# A nanobody against DUF6922, one replacement at a time

The target is a DUF6922 domain-containing protein from the Parcubacteria group.

Target sequence: MKHMRKIPQKLQPFLWSKNVRELDLKRDKNYIIPQILAFGSLKEIKWLLKVYGKSKTRKVFLENPQPIFTASLLHFVKNFVLDIRRKEIDEKKYLTNIIGTAR

Starting nanobody, numbered sequentially along the chain: QVQLQESGGGLVQPGGSLRLSCAASGSISSILFMGWYRQPPGKQREWVATIISDGTTDYADSVKGRFAISRDNAKNTVYLQMNDLKPEDTAVYYCNAVKNALESWGQGTQVTVSS

A model of the two together, with the target as the first chain:
Amino acid sequence: MKHMRKIPQKLQPFLWSKNVRELDLKRDKNYIIPQILAFGSLKEIKWLLKVYGKSKTRKVFLENPQPIFTASLLHFVKNFVLDIRRKEIDEKKYLTNIIGTAR
Amino acid sequence: QVQLQESGGGLVQPGGSLRLSCAASGSISSILFMGWYRQPPGKQREWVATIISDGTTDYADSVKGRFAISRDNAKNTVYLQMNDLKPEDTAVYYCNAVKNALESWGQGTQVTVSS
């Protein structure tokens, strides 16, 4: 039916690489989805699932690995958010390098 | 980044119980989730249990029905109640937390289940 929704301004801190006013939900899904999964609170993650649905969110996550997740966050996203239980993924593509300057 | 301090490990007989504690710096109500992992001797660290900021919990199959994760926001502490302990539960147990996309780990506490 429609529901072309604007991205709430309050999401700007999670989407720091672009101006939220210039983002589009369909066009920019490959940026928005990994960013909110990695950096959002539960509230933002629930918003994400409501807007895109679990199925599309899962597809974008699987097709667009970004090295922005820590090990426990990746586990949380796979098992609590996206229900990707036994799916084999190349976790190295999602795991952030050593953050900052030290191990 | 949150600092985490575990306590409550020790030596216990099979069938016994232990309660692990993980004290966090600052309020745990703003933490996305906290959890427990364990590293058995000579094995990789493995997930045990998670509690999410909304109170939802989940457990590894090997501990379901025996372990319970809970939290006390007033004490900024997450607990792991471990019942009916078995020799295969022997491991170093690590608390972790994620806040603002940053992962924190405690130093670990040894749990030894020996007959």

Every structure and every verdict on binding below comes from computation, and no experiment stands behind any of them.

## The first loop: positions 28 and 33

The first round makes the replacement Ile28Val in the binder's first loop (CDR1). It scores level with the baseline and is predicted to be tolerated, though the starting design stays in place. Neither Ile28 nor Val28 keeps a lasting contact with the target. The replacement trims a greasy side chain slightly at a spot away from the interface, which probably explains why so little changes.

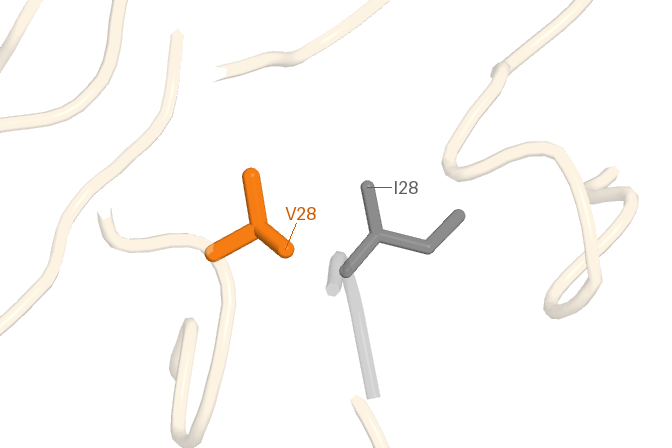
Ile28Val, with the old side chain in gray and the new one in orange; the target's residues are blue in these close-ups, but none lies near enough to be drawn here. The close-ups each come from a single predicted structure, whose polar contacts are dashed; the discussion ignores those that don't recur across predictions.

The second round turns to Phe33Trp, in the same loop. This replacement is predicted to be severely damaging, and the baseline is kept. In the baseline, Phe33 lies against the target's Ser72, Leu73 and Phe76. With Trp33 the model finds no placement it can trust, so there are no new contacts to compare. Trp is also aromatic but larger, so a likely reading is that this site has little room to spare.

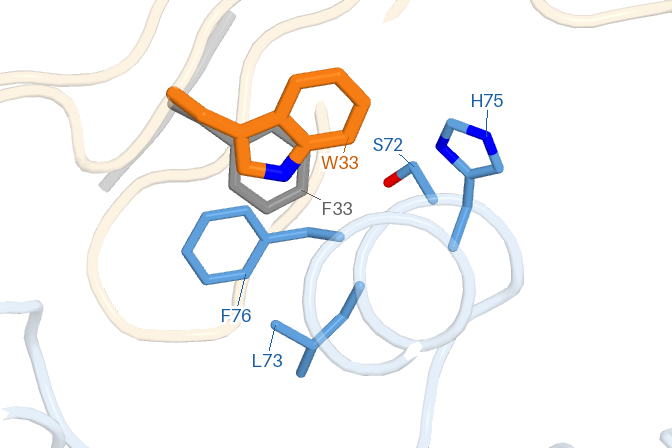
Phe33Trp beside the target's Ser72, Leu73, His75 and Phe76.

## The third and second loops: positions 101 and 53

Next comes Ala101Val, in the third loop (CDR3). It scores below the baseline and is not carried forward. Ala101 touches the target's Phe39, and Val101 still does. The losses lie elsewhere: the binder's Ile52 gives up its contact with the target's Leu42, while the binder's Trp105 now rests on its own neighbor Ala102. The extra bulk of Val may be what disturbs the fit.

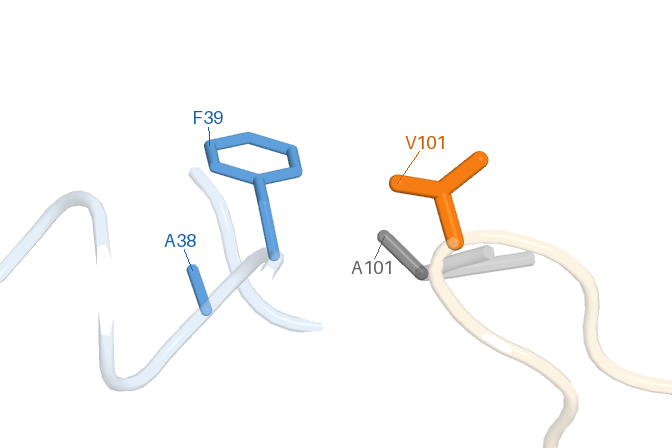
Ala101Val beside the target's Ala38 and Phe39.

The following round tries Ser53Arg, in the second loop (CDR2). The replacement is expected to hurt binding badly, so the baseline stands. Ser53 is small and only grazes the target's Leu42. Once Arg53 takes its place, the predicted complex loses any dependable arrangement. Arg is long and positively charged, and Leu42 offers nothing to pair with that charge, which may be why the site rejects it.

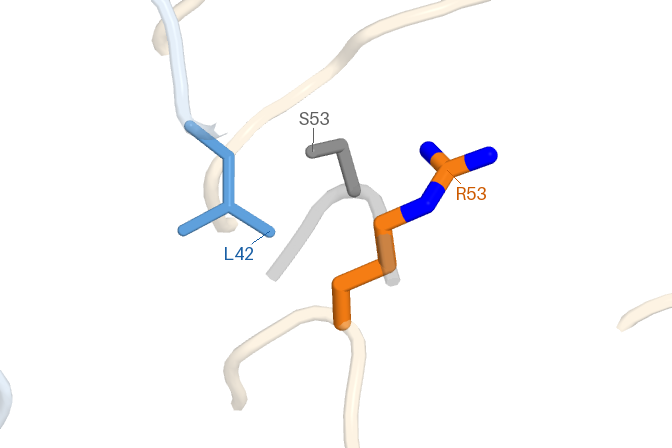
Ser53Arg beside the target's Leu42.

Position 101 returns with Ala101Phe. The variant is expected to be a weaker binder than the baseline, which remains unchanged. Phe101 keeps the contact with the target's Phe39, but Ile52 of the binder again loses the target's Leu42, just as it does with Val101. Two larger apolar side chains, one branched and one aromatic, give the same verdict. This suggests that added size is the problem here, even opposite a greasy partner.

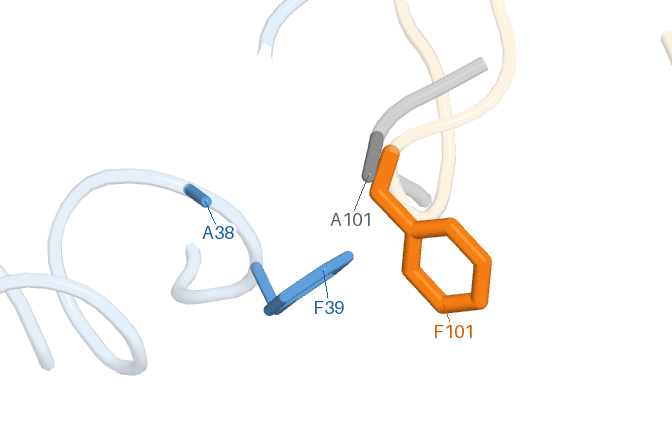
Ala101Phe beside the target's Ala38 and Phe39.

## The first loop again: positions 32 and 33

Leu32Ile is the next replacement, in the first loop. It scores below the baseline and is set aside. Leu32 reaches three target residues: Ser41, Leu42 and Phe76. Ile32 keeps Ser41 and Phe76 but loses Leu42, and the binder's Ile52 lets go of Leu42 as well. Leu and Ile are equally greasy and equal in size, so the difference probably comes from shape.

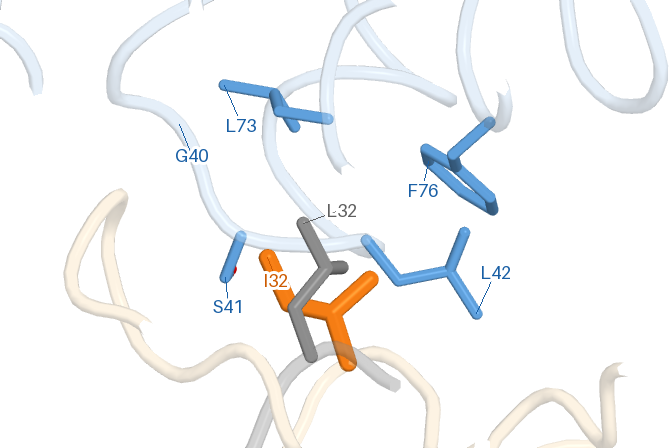
Leu32Ile beside the target's Gly40, Ser41, Leu42, Leu73 and Phe76.

Phe33Tyr follows, a replacement that keeps the ring and adds a single hydroxyl. It is predicted to be strongly damaging, and the baseline holds. Phe33 sits against the target's Ser72, Leu73 and Phe76, whereas the model cannot settle Tyr33 into any convincing position. The added polar group may be unwelcome beside Leu73 and Phe76. Together with the Trp33 result, this points to a site that accepts little change from Phe.

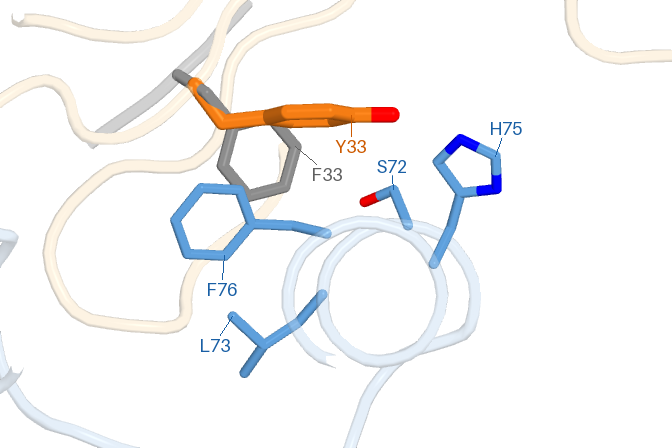
Phe33Tyr beside the target's Ser72, Leu73, His75 and Phe76.

The next round replaces Leu32 with an aromatic residue, Leu32Tyr. The variant scores far below the baseline and goes no further. The contacts of Leu32 with the target's Ser41, Leu42 and Phe76 have no reliable counterpart, because the predicted complex is too uncertain to read. Tyr is both bulkier and more polar than Leu, and either property could account for the poor result among these largely apolar neighbors.

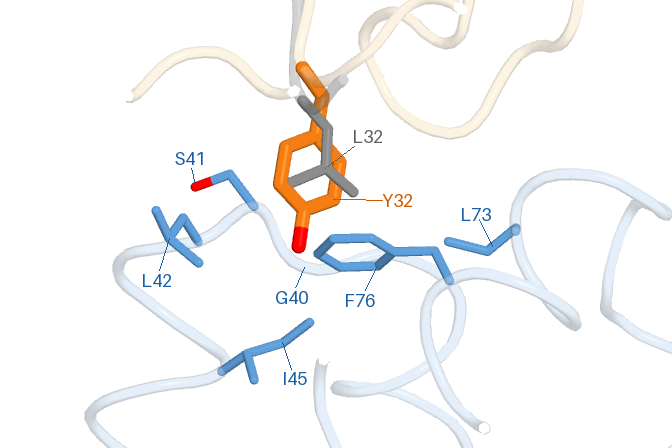
Leu32Tyr beside the target's Gly40, Ser41, Leu42, Ile45, Leu73 and Phe76.

Leu32Met is a gentler replacement at the same position. It is still expected to hurt, though less severely than Tyr, and the baseline stays as it is. Met32 touches the same three target residues as Leu32 does: Ser41, Leu42 and Phe76. The contacts therefore do not explain the drop. The round is a useful reminder that an unchanged list of neighbors does not guarantee an equally good predicted interface.

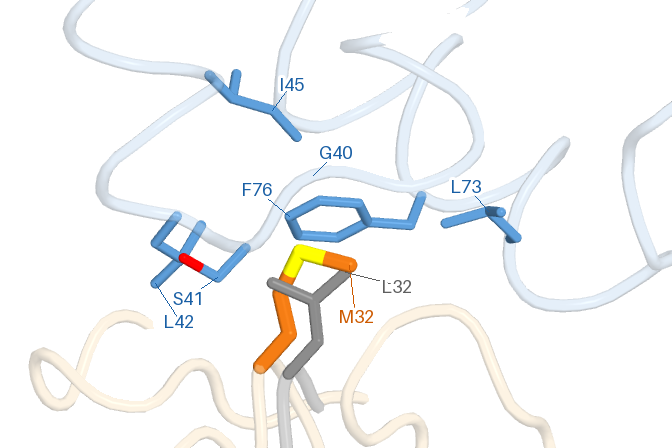
Leu32Met beside the target's Gly40, Ser41, Leu42, Ile45, Leu73 and Phe76.

## The third loop: positions 103 and 98

Glu103Ile moves to the far end of the third loop. This replacement is predicted to be severely damaging, and the baseline is retained. Glu103 has a busy role: its side chain hydrogen-bonds to the target's Thr70 and Ser72, including the backbone of Ser72, and it also lies against Thr70. Ile103 cannot form side-chain hydrogen bonds, and the model offers no trustworthy pose for it. Losing that polar network is the likeliest reason.

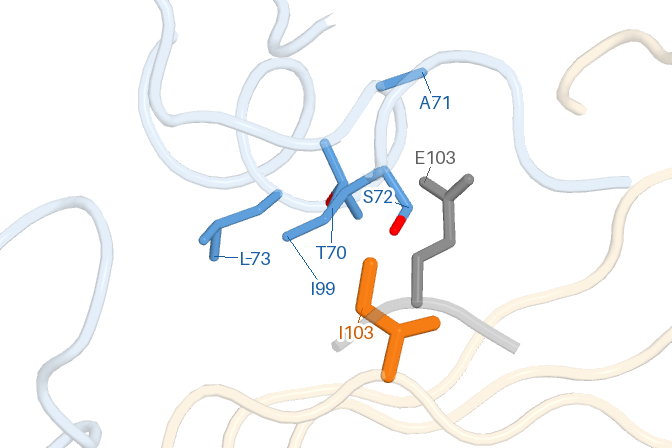
Glu103Ile beside the target's Thr70, Ala71, Ser72, Leu73 and Ile99.

Val98Glu comes next, also in the third loop. It scores below the baseline and is dropped. Val98 makes only marginal contact with the target's Ser72 and Leu73, while Glu98 leans more firmly on Leu73. More contact does not bring a better prediction here, perhaps because a negative charge gains nothing from an apolar Leu. Glu is valuable at position 103, where it has polar partners, but that does not carry over to position 98.

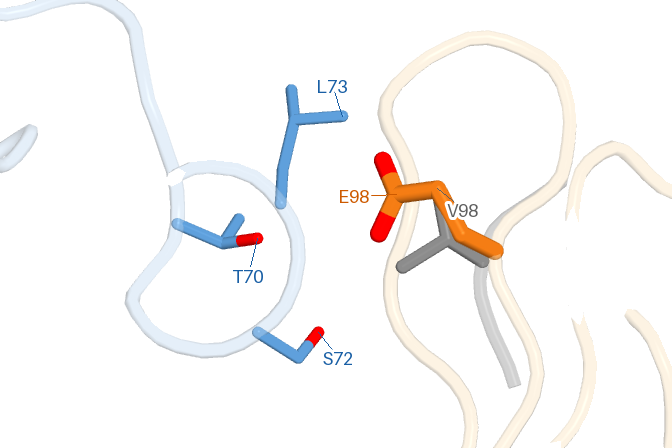
Val98Glu beside the target's Thr70, Ser72 and Leu73.

## The first and second loops: positions 31, 54 and 58

The next replacement is Ile31Met, in the first loop. It is predicted to be advantageous, and it becomes part of the new baseline. Neither Ile31 nor Met31 has a lasting contact with the target. The visible change is in the third loop, where the side chain of the binder's Asn100 gains a hydrogen bond to the backbone of the target's Phe39. How a replacement at position 31 leads to that bond is not clear from the contacts.

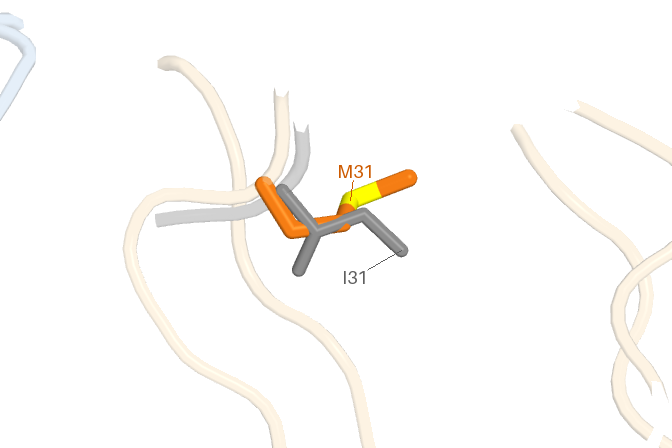
Ile31Met, at a position where no target residue is close enough to be drawn.

Asp54Ser is then tried on this updated design, in the second loop. It is expected to be a weaker binder, so the Met31 design remains the baseline. Asp54 rests on the target's Leu42 and forms a salt bridge with the target's Lys46; Ser54 holds neither. Elsewhere, the binder's Thr56 gains the target's Phe80 while Trp47 loses it, and the Asn100 hydrogen bond disappears. Removing the negative charge that pairs with Lys46 is a plausible cause.

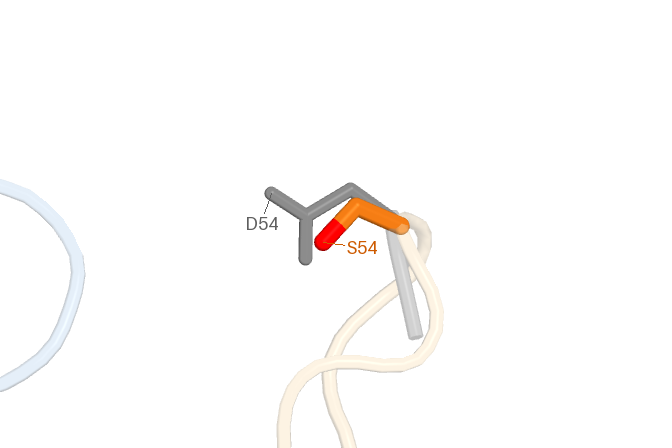
Asp54Ser, with the old binder laid onto the new pose and no target residue close enough to be drawn.

Asp58Ile is the next replacement, further along the second loop. It scores above the baseline and is carried forward. Both Asp58 and Ile58 lie against the target's Phe80, but the binder's Thr50 and Ile52 give up their own contacts with that residue. The gain therefore comes despite fewer neighbors around Phe80. An apolar side chain probably suits this aromatic partner better than a charged one does.

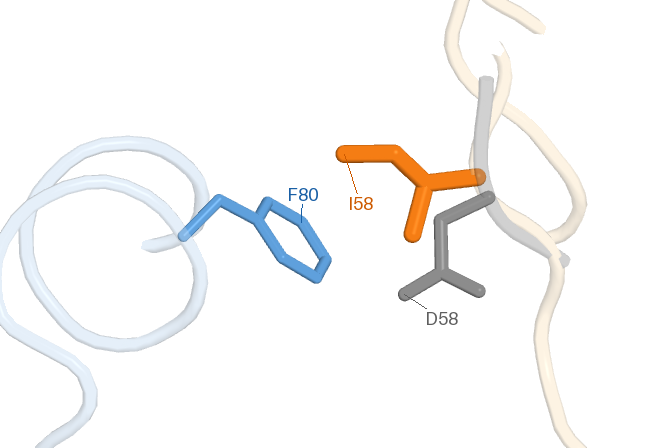
Asp58Ile beside the target's Phe80.

## Positions 32 and 101 in the updated design

Leu32Phe brings another aromatic residue to position 32. It is predicted to be strongly damaging, and the baseline with Met31 and Ile58 stays. Leu32 now touches the target's Ile45 as well as Ser41, Leu42 and Phe76, and Phe32 keeps all four. What disappears is in the third loop: the Asn100 hydrogen bond to the target's Phe39, and a backbone-to-backbone hydrogen bond between Ala101 and the target's Ala38. The larger ring may push the binder slightly out of register.

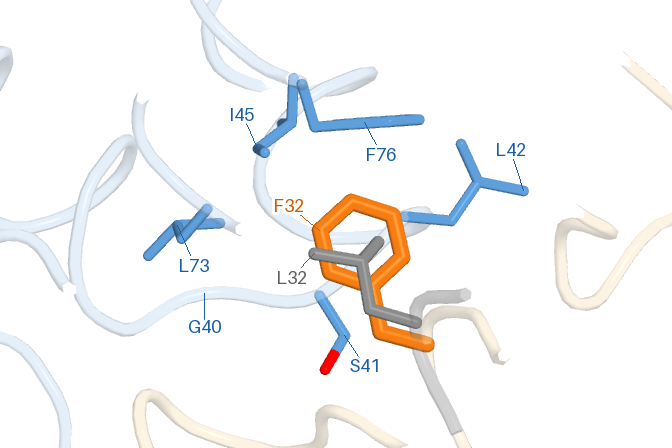
Leu32Phe beside the target's Gly40, Ser41, Leu42, Ile45, Leu73 and Phe76.

Ala101Gly takes position 101 in the opposite direction from Val and Phe. It is expected to help, and the baseline now includes Gly101. The replacement removes the side chain and with it the contact with the target's Phe39. The backbone hydrogen bond to the target's Ala38 survives. With the two larger residues scoring lower in the earlier design, the pattern suggests that compactness matters more here than touching Phe39.

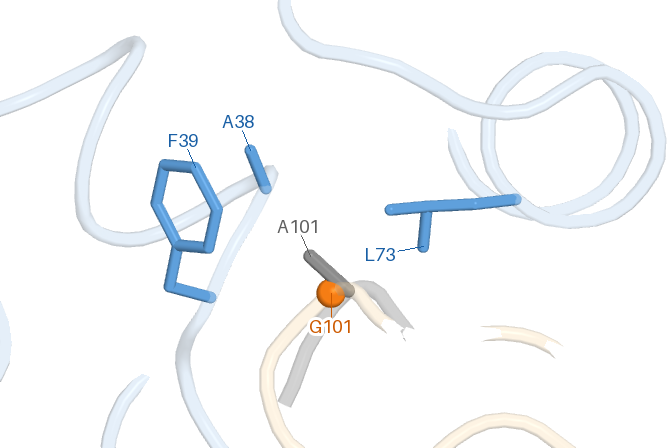
Ala101Gly beside the target's Ala38, Phe39 and Leu73.

## The second loop: positions 50 and 54

Thr50Lys places a long, positively charged side chain at the start of the second loop. The replacement scores far below the baseline and is discarded. Thr50 has only a light brush with the target's Phe76 in this design, and with Lys50 the model loses confidence in how the two proteins meet. A likely reason is that the charge finds no partner near the aromatic Phe76 and Phe80.

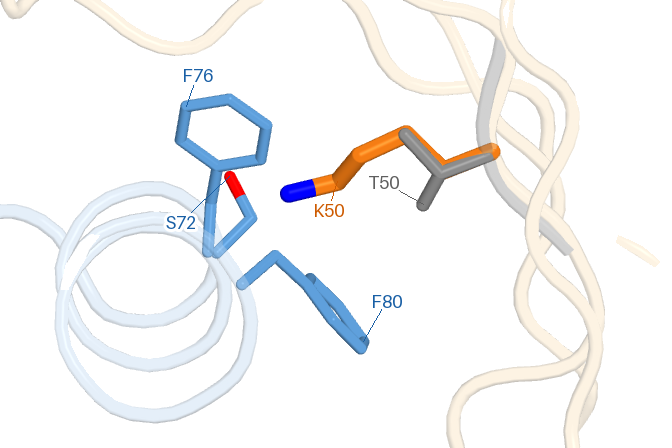
Thr50Lys, with the variant laid onto the earlier design's pose, beside the target's Ser72, Phe76 and Phe80.

Asp54Tyr revisits position 54. It is expected to hurt severely, and the baseline is again unchanged. In this design Asp54 rests on the target's Leu42, and the salt bridge with Lys46 no longer appears. Tyr54 yields no believable placement. It is much larger than Asp and lacks its charge, so either change could be to blame; the smaller Ser54, also uncharged, is a milder setback in its own round.

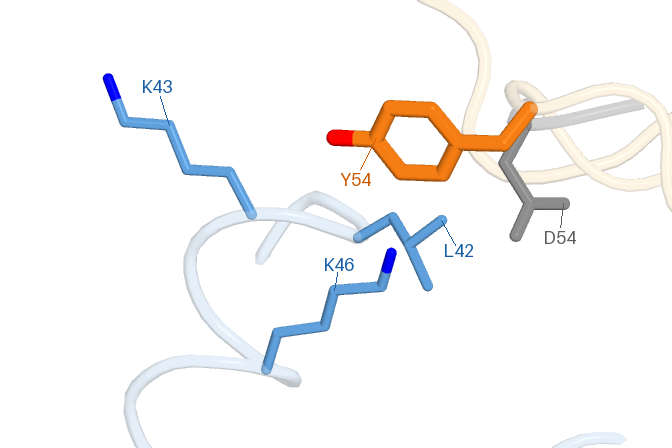
Asp54Tyr, with the variant laid onto the earlier design's pose, beside the target's Leu42, Lys43 and Lys46.

## The assembled interface

The best design overall combines Ile31Met, Asp58Ile and Ala101Gly, and it is predicted to be far better than the starting nanobody.

Final nanobody: QVQLQESGGGLVQPGGSLRLSCAASGSISSMLFMGWYRQPPGKQREWVATIISDGTTIYADSVKGRFAISRDNAKNTVYLQMNDLKPEDTAVYYCNAVKNGLESWGQGTQVTVSS

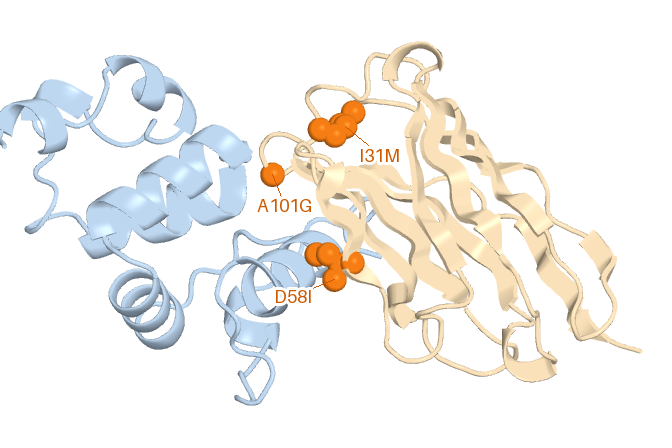
The whole final complex, with the target in pale blue, the binder in pale orange, and the side chains that differ from the start shown as orange spheres.

## What this target wants from a binder

The predictions favor a greasy core framed by a few well-placed polar contacts. At the core, binder positions 32 and 33 face the target's Leu42, Leu73 and Phe76. Leu is preferred over Ile, Met, Phe and Tyr at 32, and Phe over Tyr and Trp at 33, so even close relatives carry a predicted cost. Position 58 favors apolar Ile over Asp against the target's Phe80.

Polar chemistry pays where the target can answer it. Glu103 fits beside the target's Thr70 and Ser72, and its one tested substitute, Ile, fares far worse. Asp is favored at 54 over Ser and Tyr, although its salt bridge with the target's Lys46 is not present in every model, so charge may be only part of the reason.

Position 101 favors the smallest residue, Gly, close to the target's Ala38 and Phe39. Met31 helps in the predictions without touching the target, and its mechanism remains open.

The things to avoid are long positive side chains at 50 and 53, a negative charge at 98, and extra bulk at 33 and 101. The broader lesson is to judge a replacement by more than its contacts: Met32 and Phe32 keep all of Leu32's neighbors and still score lower, while Gly101 gives one up and scores higher.